Side-Chain Choices in a Minibinder Against a Bacterial DUF3127 Protein

The target is a bacterial DUF3127 domain-containing protein, and the sequence used here may represent a single domain of it. Its binding site is built mostly from loops, with contributions from strands and a helix. The site offers nonpolar side chains, backbone groups available for hydrogen bonding, and several charged residues.

The target sequence is: MTDKTIKTPKVTVDFNAMIACNLVLLSKTDFKKDSNQNTIKLKEGMKICVCMEDEDEFGKPDNLIAYGTVERNNSGVFKTCKWNIRIDEKGIRHESELNND

The starting binder, 67 residues long, is: NEVPMYKINREIMAYRRRGIKARMRKVGEDKDYLFYNYEVYDAKLGVWIVKQPLRASKEGLERALRQ

Folding the sequences together gives this model.
């Protein structure tokens, strides 16, 4: 079952827009467009994949990726943001790091 | 120069996977910035060591959300 390739939908974020070590700003609204051009409606507890364009040490494309859980922004920090994503314990990794597993 | 915030997450997660306490702790705020410390606990000394001060621009955070 591991041979089937499915492009996981990814939502673009800015991983530098962190308000805690694992908490990234996601959206001011309930809606985000994913990498397959579908509009998703965010909700508490939704598990999604997020990404940001980046490069390796040689300047070649190697996107950053993380998996996390959508939550309302109840942090008291940057209150204009409605939704955050809480990144799981695997953290933020380059896509190339996933292929080396 | 300054280390990107996502790289601080990567370091903190690596420490935590090894059972080492590490955190990004908010230490202040002004009209333009949020201020944090990247800290790692030294169990031998019994104290938190500040590895690096950090800041996040409120204007930069707003720009990130407009995408």
């Amino acid at each position: 079952m591991t041979d089937k390739t499915i492009k996981t939908p990814k939502v673009t974020v800015d991983f530098n827009a962190m308000i805690a070590c694992n908490l990234v700003l996601l959206s001011k609204t309930d809606f985000k467009k994913d990498s397959n051009q579908n509009t998703i409606k965010l909700k508490e507890g939704m598990k999604i994949c997020v990404c940001m364009e980046d490069e390796d040490e040689f300047g070649k494309p190697d996107n950053l990726i993380a998996y996390g859980t959508v939550e309302r922004n109840n942090s008291g920090v940057f209150k204009t943001c409605k939704w955050n994503i809480r990144i799981d314990e695997k953290g933020i990794r380059h896509e190339s790091e996933l292929n080396n597993d | 120069n300054e280390v990107p915030m996502y790289k601080i997450n990567r370091e903190i997660m690596a420490y935590r996977r090894r059972g080492i306490k590490a955190r990004m702790r908010k230490v202040g705020e002004d009209k333009d910035y949020l201020f944090y410390n990247y800290e790692v606990y030294d169990a031998k000394l019994g104290v938190w060591i500040v590895k690096q001060p950090l800041r996040a621009s409120k204007e930069g955070l707003e720009r990130a959300l407009r995408q």

All structures and binding effects described here are predicted by computer, and none has been measured.

The binder's first helix presents Met5, Tyr6 and Asn9 to a surface that includes target Phe15, Met18 and Ile92. Its two strands lie against target Ile19, Ala20, Cys21 and Val77, and its second helix brings Leu61 and Leu65 to target Leu25 and Phe78. Each candidate carries one mutation and is compared with the parent sequence, meaning the best design so far. A mutation is carried forward only if the candidate ranks better.

The first candidate has tyrosine in place of Met5, in the first helix, and it ranks worse than the parent sequence. Methionine rests against target Asn16 and Met18 while its backbone forms a hydrogen bond to Asn16. Tyrosine keeps all of these contacts, so they do not explain the result. A rigid ring may simply fit this space less comfortably than a flexible chain.

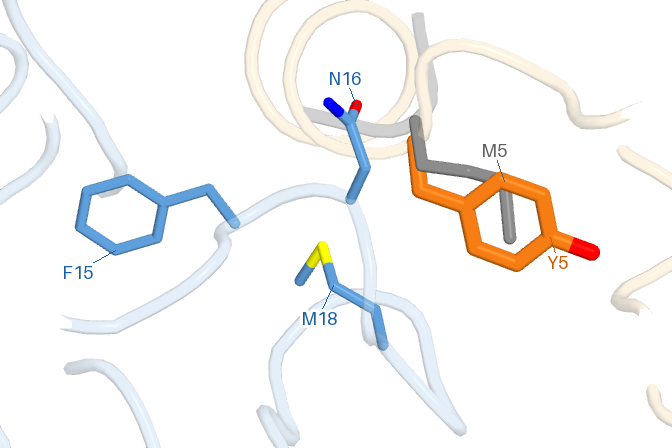
Tyrosine (orange) in place of binder Met5 (gray), with target Phe15, Asn16 and Met18 in blue. Only one of the repeated predictions is pictured each time, with dashes for its possible hydrogen bonds; the text follows the consensus of the predictions, so the two can differ.

Alanine in place of Leu34, on the second strand, is predicted to be neutral. Leucine lies against target Val77, which the short alanine hardly reaches. Elsewhere, binder Tyr6 loses contact with target Ile92, and binder Ile12 with target Cys21. The interface apparently tolerates some thinning, but nothing is gained and Leu34 stays.

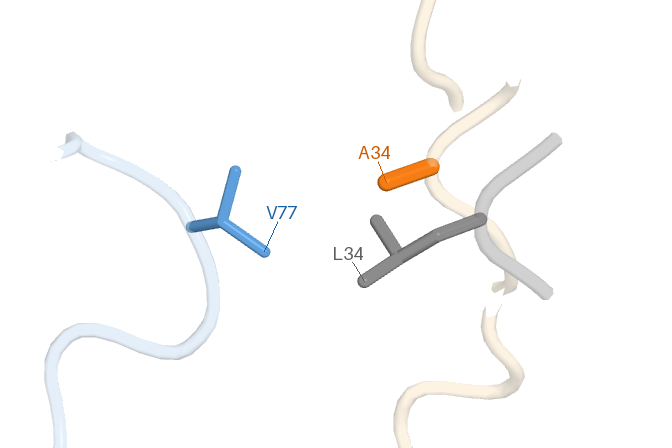
Alanine in place of binder Leu34, shown with target Val77.

With phenylalanine in place of Tyr6, in the first helix, the ranking is essentially unchanged. Both rings contact target Phe15, Met52, Leu64 and Ile92, and phenylalanine also meets Asn16. The tyrosine hydroxyl seems to matter little on this largely nonpolar patch. The parent sequence keeps Tyr6.

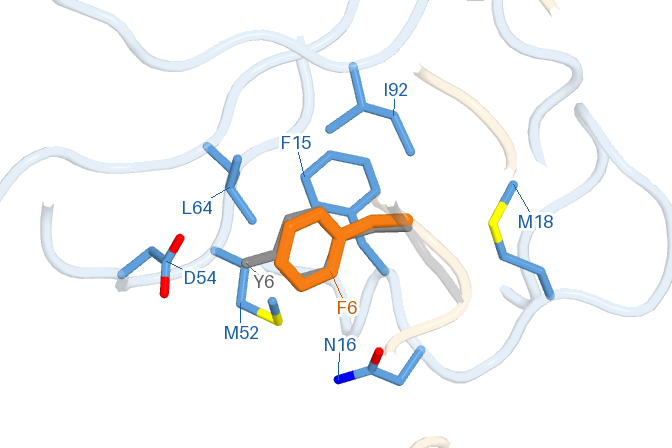
Phenylalanine in place of binder Tyr6, among target residues including Phe15, Asn16, Met52, Leu64 and Ile92.

Asparagine in place of Glu2 is predicted to be harmless, though it brings no advantage and is not kept. The position lies in a loop near the binder's amino terminus, where neither side chain makes a lasting contact with the target. Removing the negative charge therefore breaks no stable pairing across the interface.

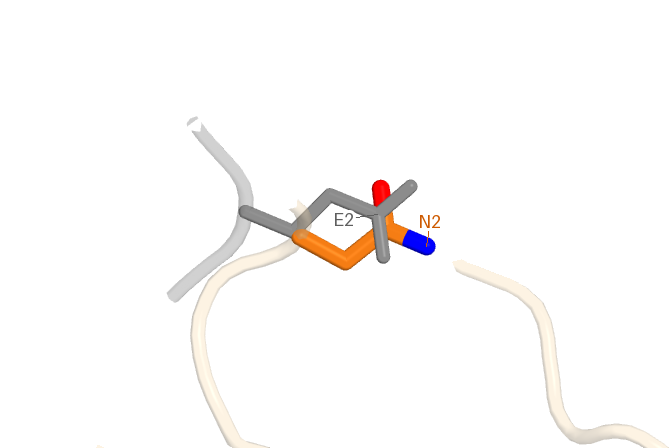
Asparagine in place of binder Glu2, with no target residue near enough to draw.

A candidate with lysine in place of Ala64, in the second helix, ranks level with the parent sequence. Alanine touches target Asp14, whereas the longer lysine extends to Asn16 and Ala17 as well. Binder Gln67 gains a hydrogen bond to target Thr29, and binder Ile12 loses contact with target Cys21. No salt bridge to Asp14 appears despite the opposite charges. A wider reach need not improve a design, and Ala64 remains.

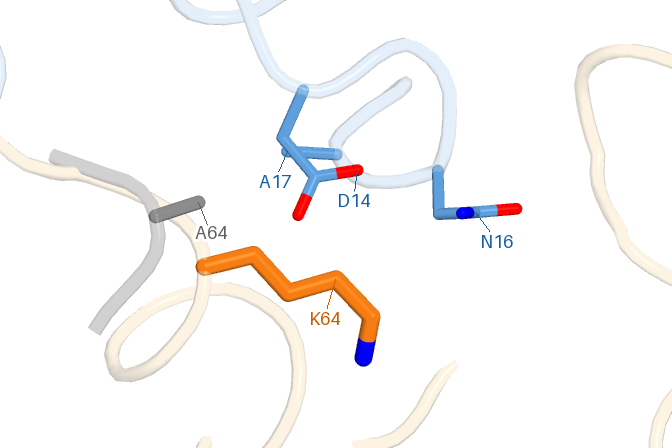
Lysine in place of binder Ala64, beside target Asp14, Asn16 and Ala17.

Alanine in place of Tyr6 leaves predicted binding about the same. Of the patch that the ring covers, alanine retains only target Ile92. However, binder Val3 now contacts target Met52 and Leu64, which suggests that a neighbor compensates for the missing ring. A neutral alanine mutation can thus occur even at a well-connected position. The parent sequence is unchanged.

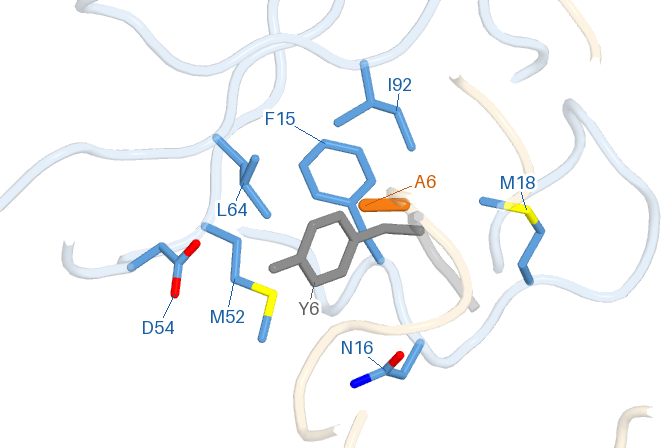
Alanine in place of binder Tyr6, with nearby target residues including Phe15, Met52, Leu64 and Ile92.

Glycine in place of Met5 is predicted to be neutral. Without a side chain, the residue only grazes target Phe15, Asn16 and Met18, and its hydrogen bond to Asn16 is gone. Meanwhile, a new hydrogen bond joins the backbones of binder Tyr6 and target Phe15. This main-chain interaction may offset the lost packing. Met5 is retained.

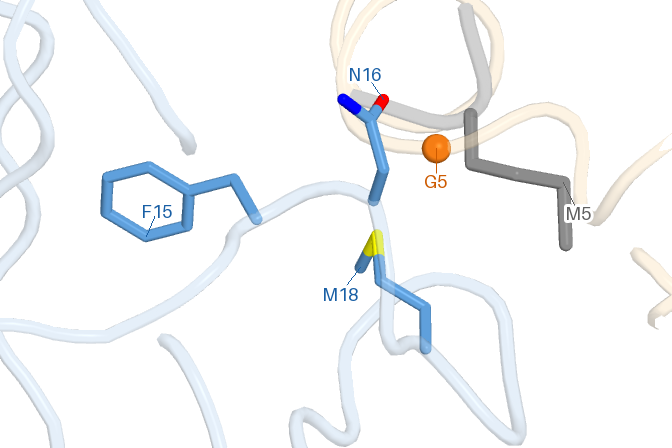
Glycine in place of binder Met5, shown with target Phe15, Asn16 and Met18.

The candidate with tryptophan in place of Tyr6 outperforms the parent sequence in silico. Tryptophan keeps the contacts with target Phe15, Leu64 and Ile92, gives up Met52 and reaches His94. Since phenylalanine and alanine both rank alongside tyrosine, an aromatic ring alone does not seem to confer an advantage. The benefit more likely comes from the way the larger indole spans the nonpolar patch out to His94. Trp6 becomes part of the parent sequence.

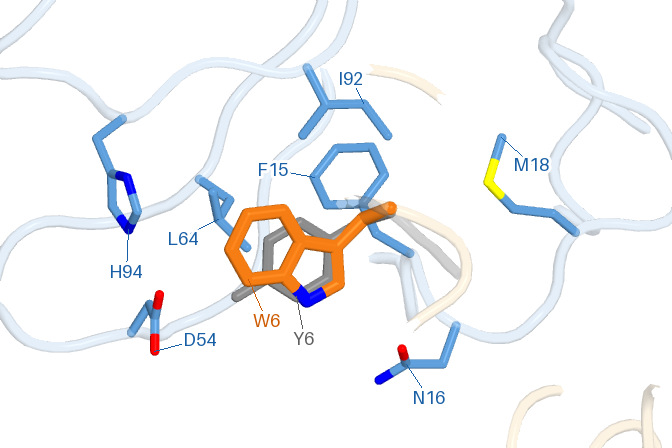
Tryptophan in place of binder Tyr6, among target residues including Phe15, Leu64, Ile92 and His94.

Alanine in place of Glu11 makes no appreciable difference to the ranking. Although this residue belongs to the first helix, neither glutamate nor alanine engages the target consistently. Alanine generally favors helices, but any such benefit goes unseen here, and Glu11 stays.

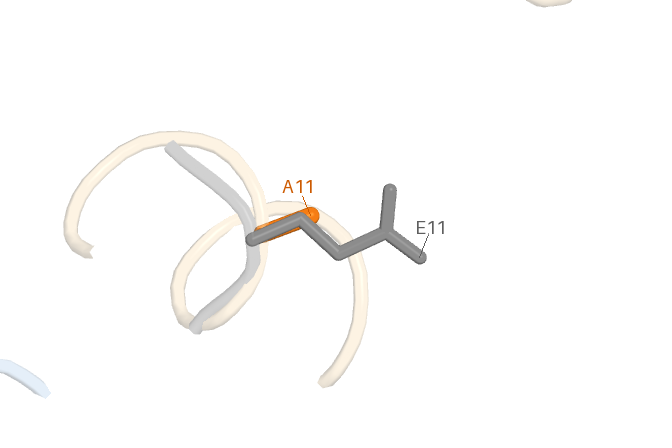
Alanine in place of binder Glu11, with the target too distant to be drawn.

Histidine in place of Leu65, in the second helix, is predicted to be deleterious. Both residues contact target Leu25, Ser27, Lys28, Phe78 and Cys81, and the candidate even adds a contact between binder Lys58 and target Phe78. The explanation probably lies in chemistry, since no partner is lost. A flat, polar imidazole is costly to remove from water and may suit the nonpolar parts of this patch less well than leucine. Leu65 is kept.

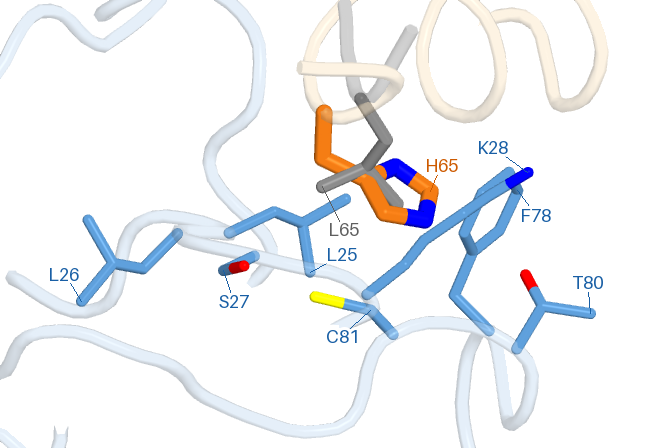
Histidine in place of binder Leu65, with target residues including Leu25, Ser27, Lys28, Phe78 and Cys81.

With phenylalanine in place of Tyr36, on the second strand, predicted binding is stronger. The ring still rests on target Ile19, although removing the hydroxyl eliminates a hydrogen bond to that residue's backbone. Contacts also shift along the first helix. Binder Asn9 leaves target Ile92 and forms hydrogen bonds with the side chain and backbone of target Asn22. Binder Arg17 gains a hydrogen bond to the backbone of target Glu89, while binder Met13 loses contact with Glu89. The hydroxyl's bond may not repay the cost of shedding water, or its removal may let the binder settle differently. Phe36 joins Trp6 in the parent sequence.

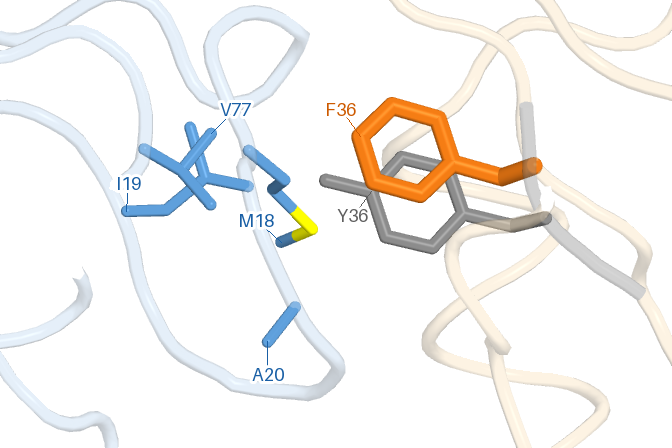
Phenylalanine in place of binder Tyr36, near target Met18, Ile19, Ala20 and Val77.

Histidine in place of Met5 gives a candidate that underperforms in silico. It preserves the backbone hydrogen bond and packing with target Asn16 but loses contact with target Met18. That loss cannot be the whole explanation at this position, because tyrosine keeps the contact and also ranks worse. Both results are consistent with a space that accommodates rings poorly, and the mutation is dropped.

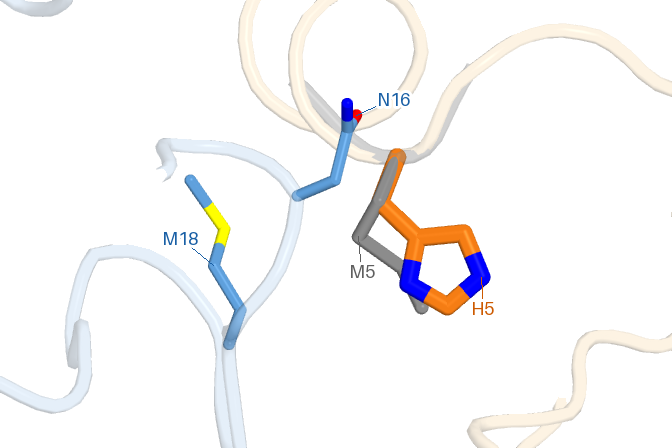
Histidine in place of binder Met5, beside target Asn16 and Met18.

Leucine in place of Met5 is predicted to be harmful. Leucine touches target Met18 but no longer Asn16, and the backbones of binder residues 5 and 6 both lose their hydrogen bonds to Asn16. Binder Asn9 also trades its bonds with target Asn22 for bonds to the backbones of target Cys21 and Ile92. Taken together, the variants suggest that a branched or cyclic side chain at position 5 hinders the seating of the helix, whereas methionine can bend and glycine has nothing to obstruct it. Met5 stays.

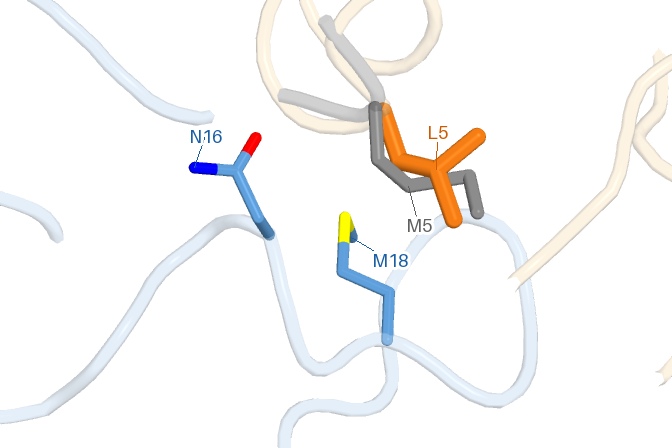
Leucine in place of binder Met5, beside target Asn16 and Met18.

Aspartate in place of Glu62, in the second helix, is predicted to be neutral. In the parent sequence, glutamate forms a salt bridge with target Lys28, lies against Phe78 and makes a hydrogen bond to Thr80. The shorter aspartate keeps only the salt bridge, so the other contacts appear dispensable. Because both residues are acidic, this comparison does not test whether the charge is needed. Glu62 is retained.

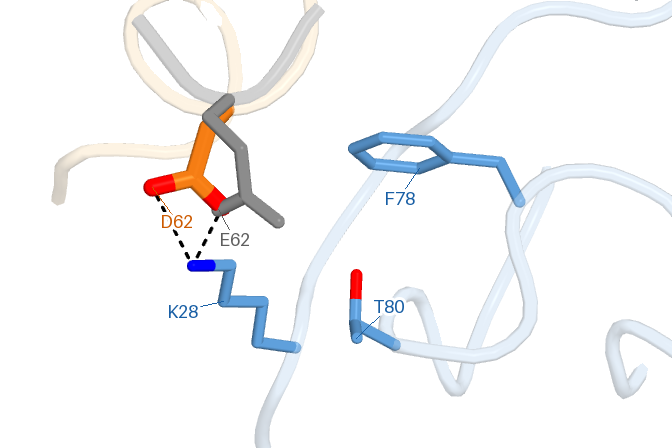
Aspartate in place of binder Glu62, shown with target Lys28, Phe78 and Thr80.

With methionine in place of Asn9, in the first helix, predicted binding is weaker. Methionine maintains contact with target Met18 and Asn22 and adds Cys21, but it cannot reproduce the amide's hydrogen bonds to Asn22. New contacts of binder Met13 with target Glu89, and of binder Met24 with target Cys21, do not make up the difference. Polar pairing with this loop seems to be worth more than extra packing, and Asn9 remains.

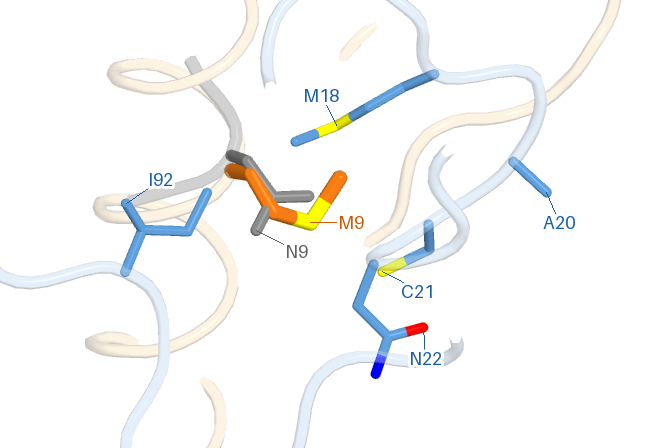
Methionine in place of binder Asn9, among target Met18, Ala20, Cys21, Asn22 and Ile92.

A candidate with leucine in place of Tyr15 ranks about as well as the parent sequence. Neither side chain at this first-helix position has a persistent partner on the target, which probably explains the indifference. The mutation is not carried forward.

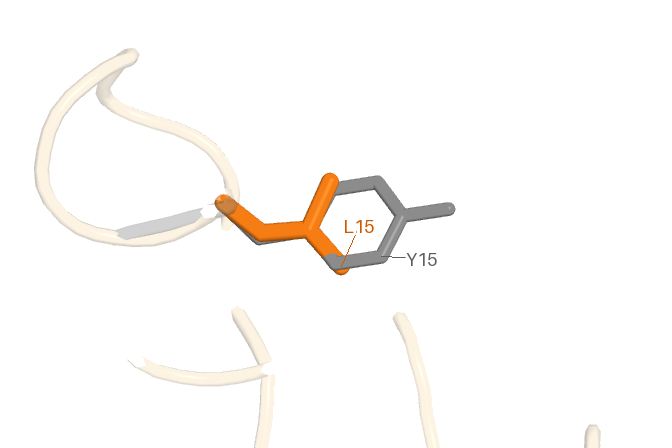
Leucine in place of binder Tyr15, with no target residue within drawing range.

Tyrosine in place of Lys26, on the first strand, is predicted to be beneficial. Both residues contact target Val77, but a broad, uncharged ring plausibly covers the nonpolar valine better than a flexible, charged chain. Binder Leu34 also gains contact with target Phe78, and binder Met13 with target Cys21, so some of the benefit may be indirect. Tyr26 is kept.

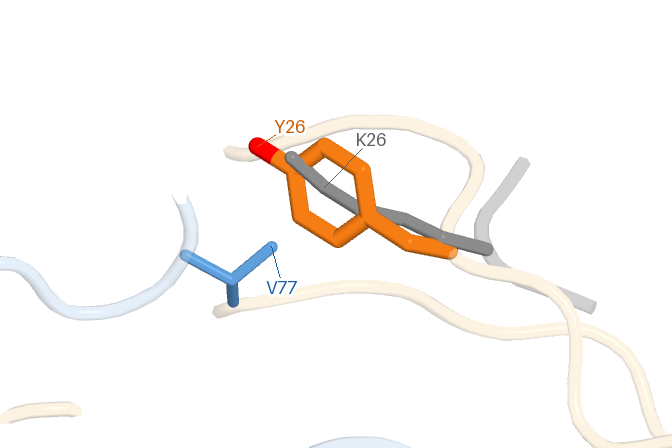
Tyrosine in place of binder Lys26, shown with target Val77.

The best design overall combines Trp6, Tyr26 and Phe36. It ranks far better than the starting binder, and its interface is predicted with confidence.

Its sequence is: NEVPMWKINREIMAYRRRGIKARMRYVGEDKDYLFFNYEVYDAKLGVWIVKQPLRASKEGLERALRQ

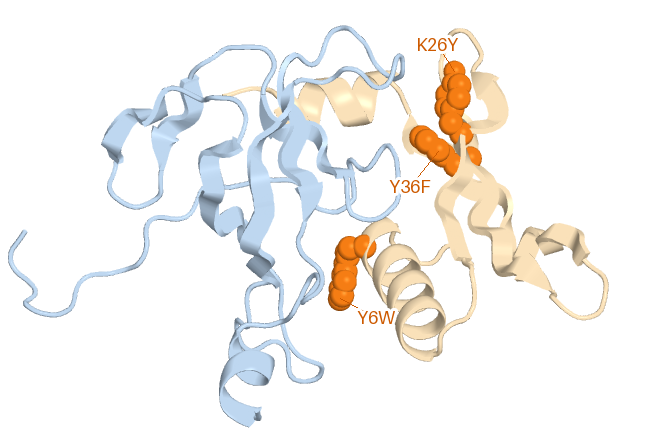
The whole final complex, with the target in pale blue, the binder in pale orange and the side chains that differ from the start as orange spheres.

For this target, the predictions favor a binder that combines well-fitted nonpolar side chains with selected hydrogen bonds to the loops. On the first helix, they favor tryptophan at position 6, spanning target Phe15, Leu64, Ile92 and His94, and asparagine at position 9, bonded to target Asn22. Position 5 suits a flexible methionine against target Asn16 and Met18, although glycine is tolerated in the starting binder. Binder Arg10 pairs with target Glu97 and binder Arg17 with the backbone of target Glu89, but no candidate tests their importance.

On the strands, the predictions favor aromatic rings against aliphatic target residues, with tyrosine at position 26 on Val77 and phenylalanine at position 36 on Ile19. On the second helix, they favor leucine at position 65, which shares target Leu25 and Phe78 with the untested binder Leu61. Either acidic residue serves at position 62, opposite target Lys28. The mutations tried at binder positions 2, 11, 15, 34 and 64 make little difference. The choices that the predictions advise against are tyrosine, histidine or leucine at position 5, methionine at position 9, a ring hydroxyl at position 36, and histidine at position 65.